Changes to a nanobody against a Vibrio aminotransferase

The target was a Vibrio aminotransferase class I/II-fold pyridoxal phosphate-dependent enzyme, possibly one domain of it: QSRSQVLCHELNKQLPAGCEVYPVDGGMFVWMTIPQCDTFELAKQLLAKGVAVVPSPVFYPTPDNAPSALRLNFTNSTPPELADAAERLTSVLRTL

The starting nanobody, numbered sequentially rather than by an antibody scheme, was: QVQLVETGGGSVQAGDSLTLSCAASERIDSDYLIGWYRQVPGKEREPVAALDVYTGVTNYADSVEGRFTISRDNAKNTMYLRMSSLKPEDTAVYYCAAIRYRGGGRYYVYWGQGTQVTVSS

Predicted starting complex, target first:
């Protein structure tokens, strides 16, 4: 069972309506879509809570057209650490 | 406005290392995402490596993970892509990009002119 599948499971327990998550890159990363969100600013808020993410514009040839999304990477994390990260992430999402 | 100049491209053999540099005409500060992209003729540019200047978080394409490293030297206002264990499929024109956040989920992208990397078997 990959770490990304564990993280997706934990996120889905608390994920706000309209947000979706799924594993990518063979399960090494999680992609999260968020309705109409400023992902650059969200990435800063998440870092303040100890969650490092990459905002979606860097993954697109035309960054202005990037969907509202984040790439999550929790490699080397244990299942309890992933659950903690998921709780921190969803707590920030609830303030949006 | 922001001008980016890539250097360091060239022809090398498979297995070699090469470091690309990208000098910026203006300071690249915390409002930026930095990227390296590559393009094979007839295909769209593809992202290779990214750095969020504020958070320090990096990301790499699957095909280069573990072989390429993005970094920057703030004092020299220069971004780098260190490429090791090069393969023929890494042959492409490499572009640096500075992606400036402008508020409201909007960005402006500045591109370099590109530098050719050719990897022979």
């Amino acid at each position: 069972q990959s770490r990304s599948q564990v993280l997706c499971h934990e996120l889905n327990k608390q994920l706000p309506a309209g947000c979706e998550v799924y594993p990518v890159d063979g399960g090494m990363f999680v992609w999260m879509t968020i309705p109409q969100c400023d992902t650059f600013e969200l990435a800063k808020q998440l870092l303040a809570k100890g969650v490092a993410v990459v905002p979606s514009p860097v993954f697109y040839p035309t960054p202005d057209n990037a969907p509202s999304a984040l790439r999550l990477n929790f490699t080397n994390s244990t299942p309890p650490e992933l659950a903690d990260a998921a709780e921190r992430l969803t707590s920030v999402l609830r303030t949006l | 406005q922001v001008q980016l100049v890539e250097t360091g491209g060239g022809s090398v053999q498979a297995g070699d290392s090469l470091t690309l540099s990208c000098a910026a005409s203006e300071r690249i500060d915390s409002d930026y995402l930095i990227g390296w992209y590559r393009q094979v003729p007839g295909k769209e540019r593809e992202p290779v490596a990214a750095l969020d200047v504020y958070t320090g978080v990096t990301n790499y394409a699957d095909s280069v993970e573990g072989r390429f490293t993005i970094s920057r030297d703030n004092a020299k206002n220069t971004m780098y892509l260190r490429m090791s264990s090069l393969k023929p499929e890494d042959t492409a024109v490499y572009y640096c990009a500075a992606i400036r956040y402008r508020g409201g989920g909007r960005y402006y992208v500045y591109w370099g002119q590109g530098t050719q990397v050719t990897v022979s078997s």

All structures and binding effects were predicted from modelled interfaces, and none was measured.

The first mutant, G105L in CDR3, had lower predicted affinity than the starting design, which remained the baseline. Glycine had made no consistent target contact, and the mutant could not be placed reliably. The loop may have needed glycine's flexibility.

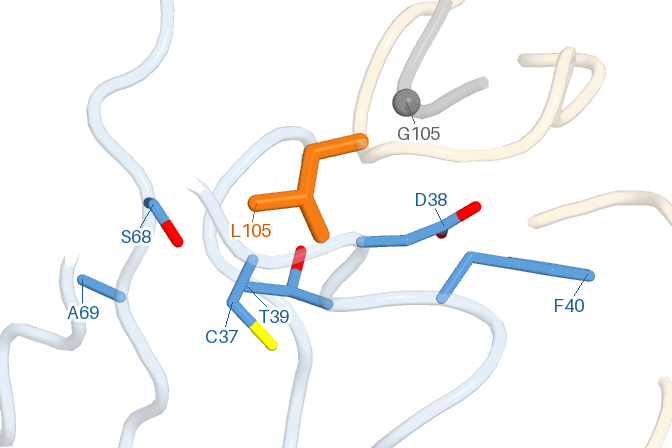
G105L overlaid on the earlier pose near target C37, D38, T39 and F40, with the old side chain gray, the new one orange and the target blue. The close-ups each come from a single predicted structure, whose polar contacts are dashed; the description keeps to bonds found in a majority of the models.

After D31N in CDR1, predicted binding was better, and this mutant became the baseline. Aspartate and asparagine both only grazed target F40 and K44, so the contacts did not explain why removing the charge helped.

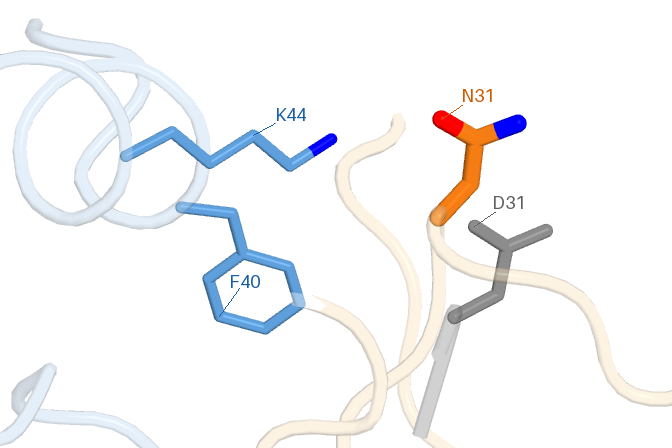
D31N with target F40 and K44.

The mutant combining L33F, G105R and Y107N was predicted to be a far weaker binder, with no dependable pose. L33 in CDR1 had rested on target F40, P55 and V58, while Y107 in CDR3 had hydrogen-bonded to target T39 and lain against F40 and P57. G105 had only brushed the target. Disturbing that hydrophobic patch was a plausible cause, but no single change could be blamed.

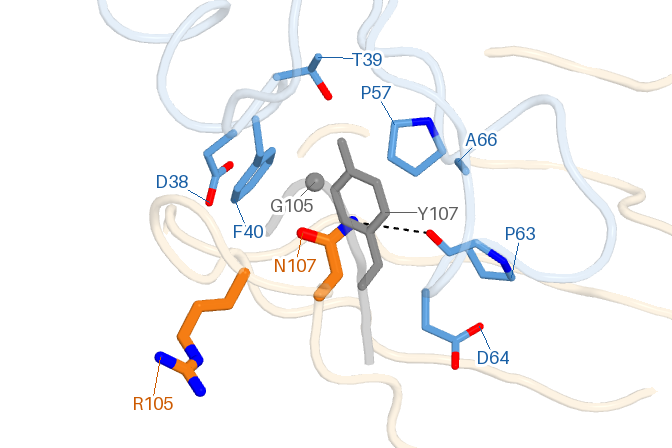
Y107N and G105R near target T39, F40, P57 and A66.

Together, S30P, I99V and G105R were strongly unfavorable in the prediction and left the pose uncertain. The backbone of S30 in CDR1 had hydrogen-bonded to target K44, and I99 in CDR3 had touched target F40, P57 and P63. Proline restricts the backbone, valine shortens the reach, and arginine replaced a flexible glycine, so any of them could have contributed.

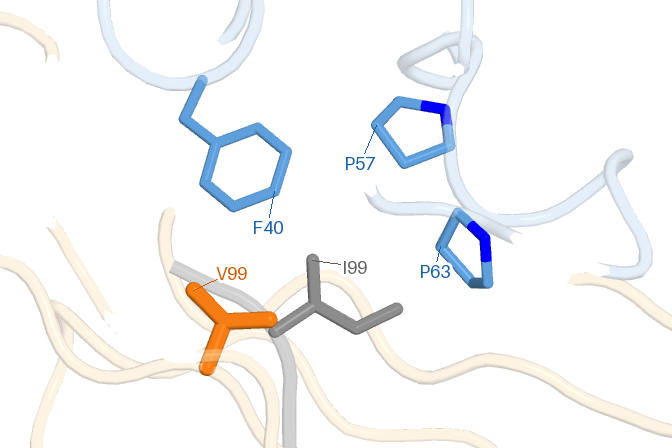
I99V overlaid on the earlier pose with target F40, P57 and P63.

The L33E mutant's predicted affinity fell sharply, and no reliable pose emerged. Leucine had sat against target F40, P55 and V58, a nonpolar surface that would probably offer a carboxylate nothing in return for shedding its water.

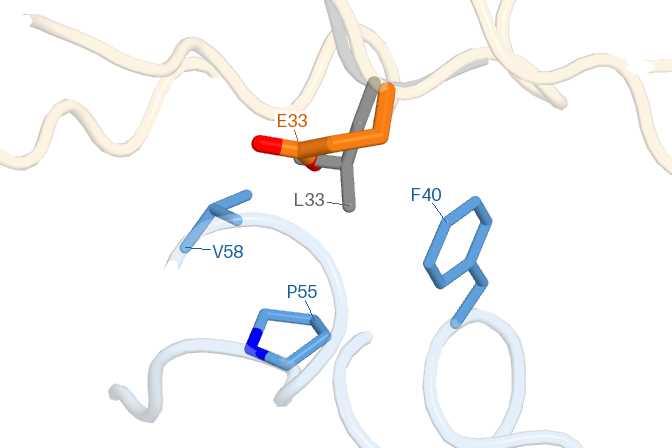
L33E overlaid on the earlier pose with target F40, P55 and V58.

With L33R, I99L and Y107F, modelled binding was far worse than the baseline's, again without a trustworthy pose. All three original binder residues had touched target F40. Arginine put a charge at the nonpolar patch, leucine altered the branching, and phenylalanine lacked the hydroxyl that had bonded to target T39. Their effects could not be separated.

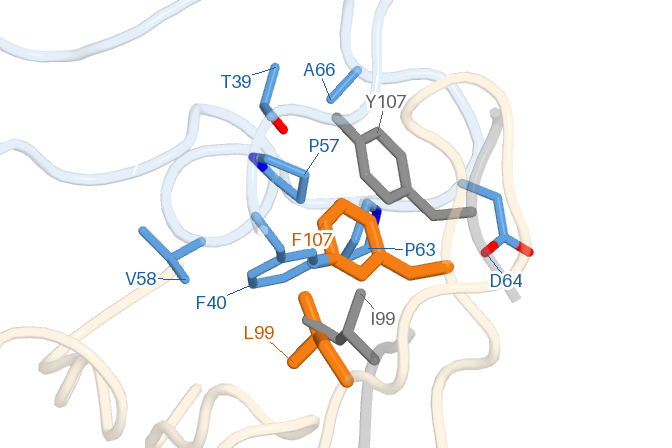
Y107F and I99L near target T39, F40, P57 and P63.

The mutant carrying D52Y and V57L in CDR2 and R106Q in CDR3 was a stronger predicted binder and became the baseline. D52 had only skimmed target A43 and P55, whereas tyrosine packed against both and against F40, and hydrogen-bonded to the F40 backbone. L57 settled on target A52, which valine had merely grazed, and position 106 stayed peripheral, near target D64. Binder Y107 also gained a backbone-to-backbone hydrogen bond with D64. The tyrosine looked the likeliest contributor, though this mutant alone could not show that.

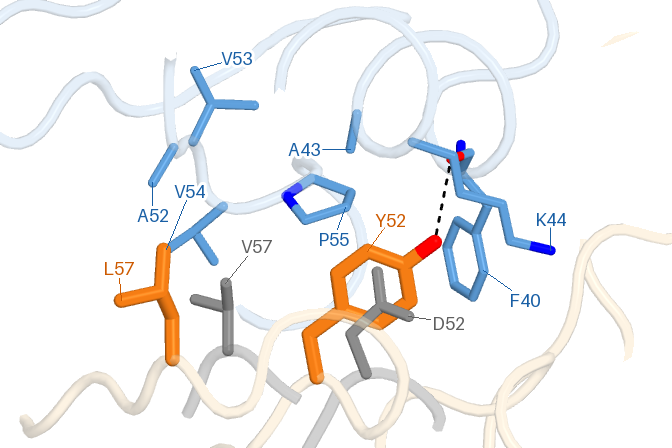
D52Y and V57L with target F40, A43, A52 and P55.

The reversal L57V was computed to be favorable and was carried forward. Both side chains touched target A52, but with valine, binder N59 gained contact with target V54, while binder Y37 lost target P63. The smaller residue may have let CDR2 seat better, and leucine was evidently not behind the previous gain.

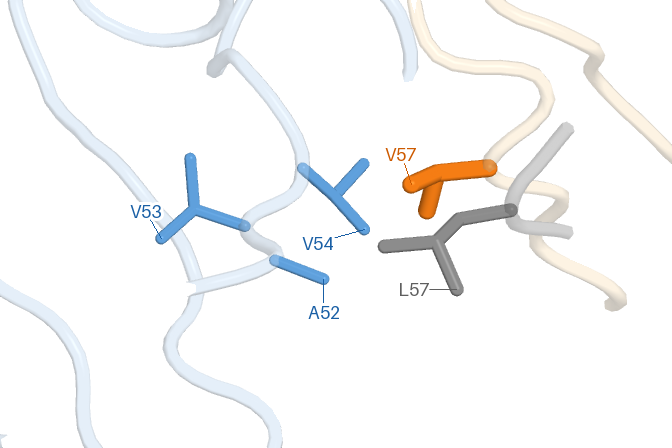
L57V with target A52, V53 and V54.

The Y52D mutant's predicted affinity decreased, so tyrosine stayed. Aspartate lost the hydrogen bond to the target F40 backbone and the packing against F40, A43, K44 and P55, keeping only faint contact with A43 and P55. This isolated the value of Y52, whose ring seemed to cover the helix surface while its hydroxyl could reach the backbone.

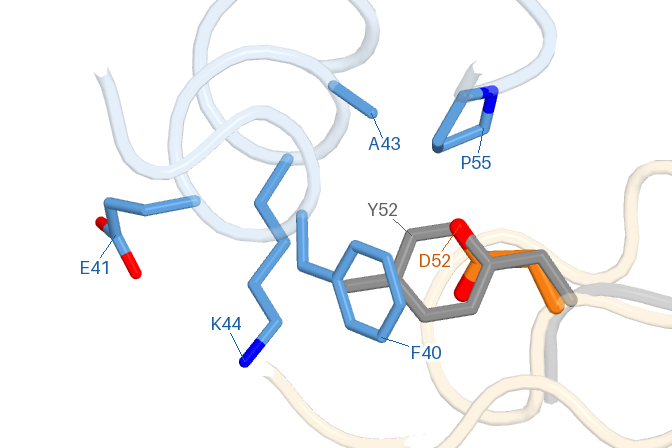
Y52D with target F40, A43, K44 and P55.

Predicted binding after I99M was on par with the baseline, and isoleucine was kept. Methionine held on to target P63 and traded F40 for P57, apparently an even exchange of nonpolar contacts.

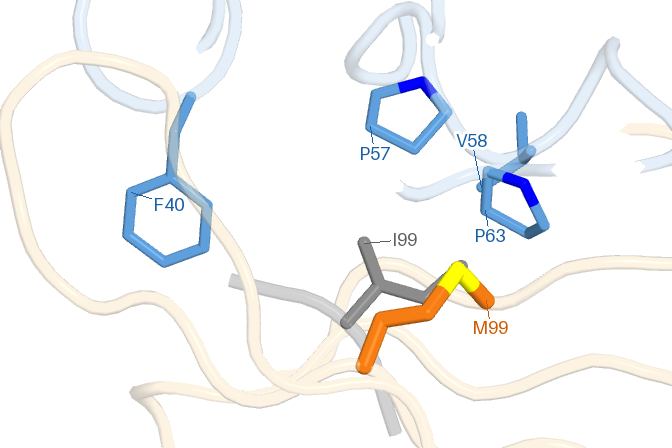
I99M with target F40, P57 and P63.

The L33I mutant was a weaker binder in the model. Isoleucine kept target F40 and V58 but missed P55. Binder N31 and Y52 lost their contacts with target K44, and I99 lost F40, which new contacts from binder Y101 did not offset. Since these isomers differ only in branching, the site appeared to select for shape as well as hydrophobicity.

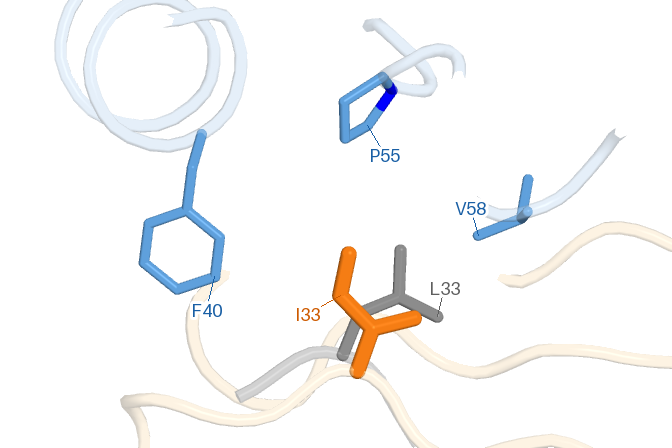
L33I with target F40, P55 and V58.

Y107M was predicted to be highly unfavorable. Methionine still lay against target F40, P57 and D64 and added P63, but the hydrogen bonds to T39 and the D64 backbone disappeared. A flexible nonpolar chain probably could not anchor CDR3 as the rigid ring and its hydroxyl had.

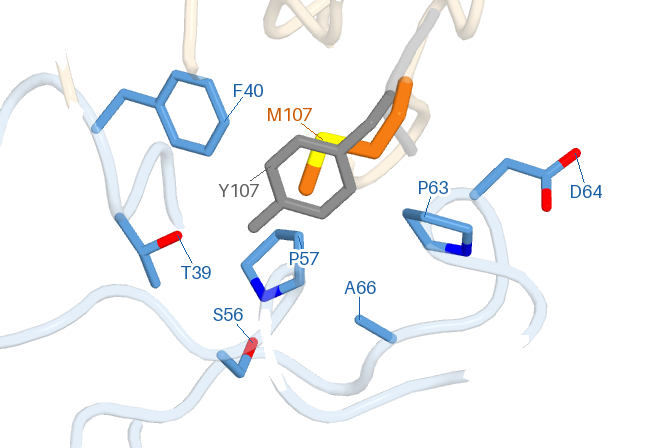
Y107M with target T39, F40, P57, P63 and D64.

The predicted affinity of the CDR3 mutant Y101R increased, making it the baseline. Tyrosine had rested on target C37 and D38, whereas arginine lay along D38 and F40 and formed salt bridges with D38 and E41. Binder Y37 also gained a hydrogen bond to the target V58 backbone. Pairing with the acidic residues likely outweighed the nearby positive charge of target K44 and the loss of hydrogen bonds from binder N31 to K44 and Y107 to T39.

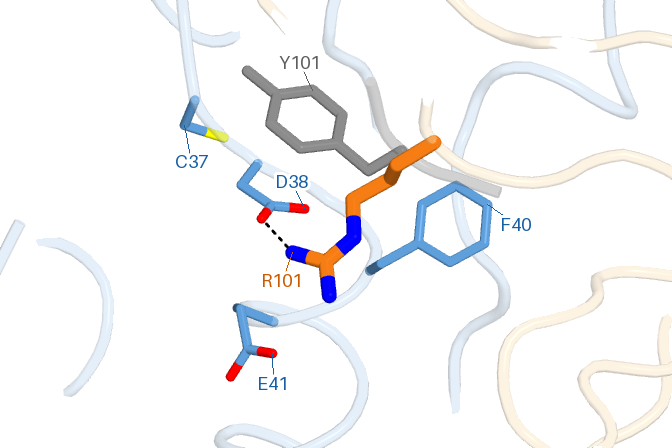
Y101R with target C37, D38, F40 and E41.

After N31F, L33A and R101Y, computed binding was much worse, and the pose shifted. F31 found no lasting contact, and A33 kept only target V58, giving up F40, P55 and P57. Y101 replaced the salt bridges to target D38 and E41 with hydrogen bonds, and binder Y52 lost its bond to the F40 backbone. Tyrosine at 101 had already proved less favorable, but each change's share was unknown.

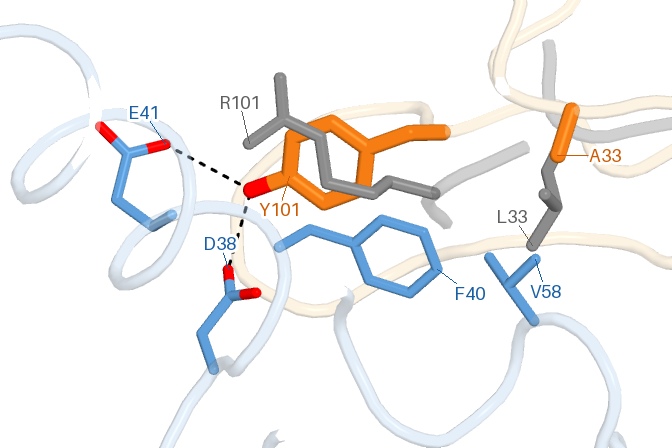
R101Y and L33A with target D38, F40, E41 and V58, the old binder overlaid on the new pose.

The CDR2 mutant with Y54R, T55I and N59E was predicted to be a much weaker binder. R54 brought a positive charge beside target K44, where tyrosine had simply packed, and I55 kept target L47 but lost K44. E59 turned a hydrogen bond with target R71 into a salt bridge but lost V54. Binder Y52 also came away from target F40. Repulsion and disturbed packing may have outweighed the salt bridge, though no change was tested alone.

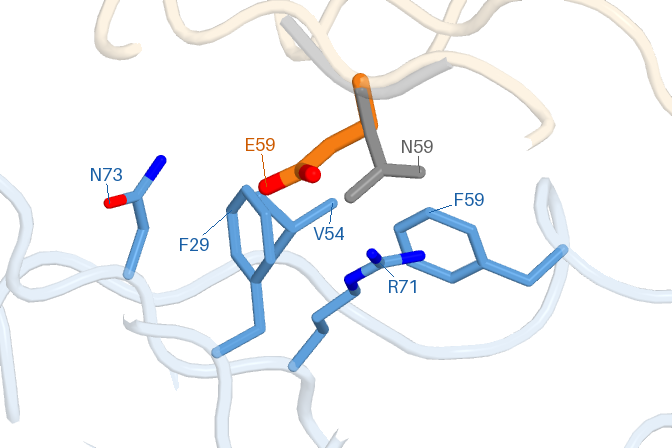
N59E with target V54, F59 and R71, the old binder overlaid on the new pose.

N31L was strongly unfavorable by prediction and gave no reliable pose. Asparagine had only grazed target F40, so lost contacts did not explain the drop. A small, neutral, polar residue may have suited the conformation or solvent exposure of CDR1.

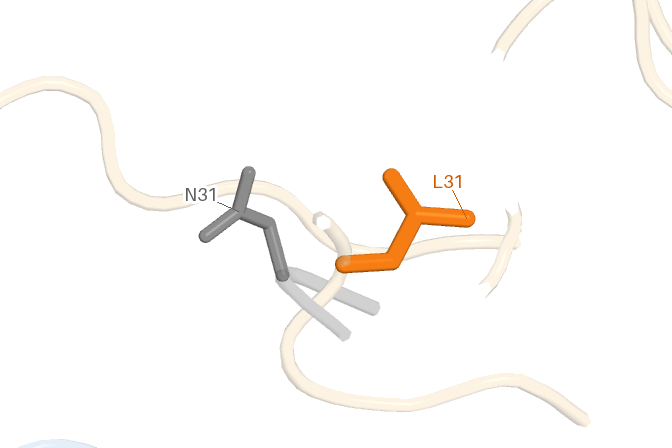
N31L, with no target residue close enough to be drawn.

The best design was the Y101R baseline, which carried D31N, D52Y, Y101R and R106Q. It had a confidently modelled interface and was predicted to bind far better than the start: QVQLVETGGGSVQAGDSLTLSCAASERIDSNYLIGWYRQVPGKEREPVAALYVYTGVTNYADSVEGRFTISRDNAKNTMYLRMSSLKPEDTAVYYCAAIRRRGGGQYYVYWGQGTQVTVSS

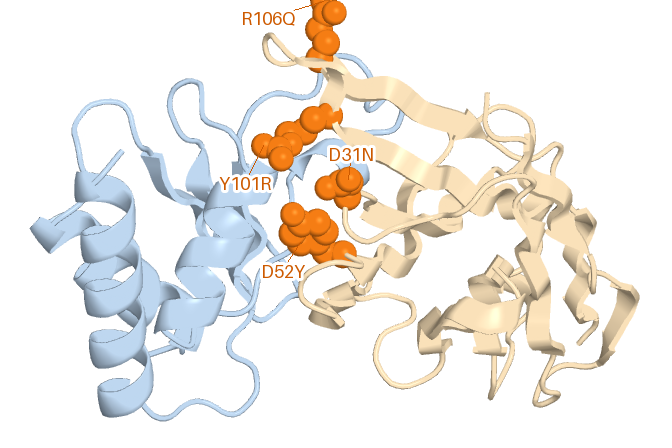
The final complex, with the target pale blue, the binder pale orange and side chains that differ from the start as orange spheres.

The predictions favored a binder that covered the target's nonpolar patch of F40, P55, P57, V58 and P63 with well-fitted side chains. On the binder, that meant leucine at 33, tyrosines at 52 and 107 combining packing with hydrogen bonds, and isoleucine or methionine at 99. Around the patch, they favored arginine at 101 facing target D38 and E41, compact valine at 57 beside target A52, and asparagine at 31. Binder N59 and D62 met target R71 in the final model, although neither was changed alone, nor was the effect of R106Q isolated.

They disfavored charge or altered branching at binder position 33, aspartate at 52, methionine at 107, and leucine at 31 or 105, even though those last two positions made little contact. With less certainty, they also argued against a positive charge at binder position 54, next to target K44.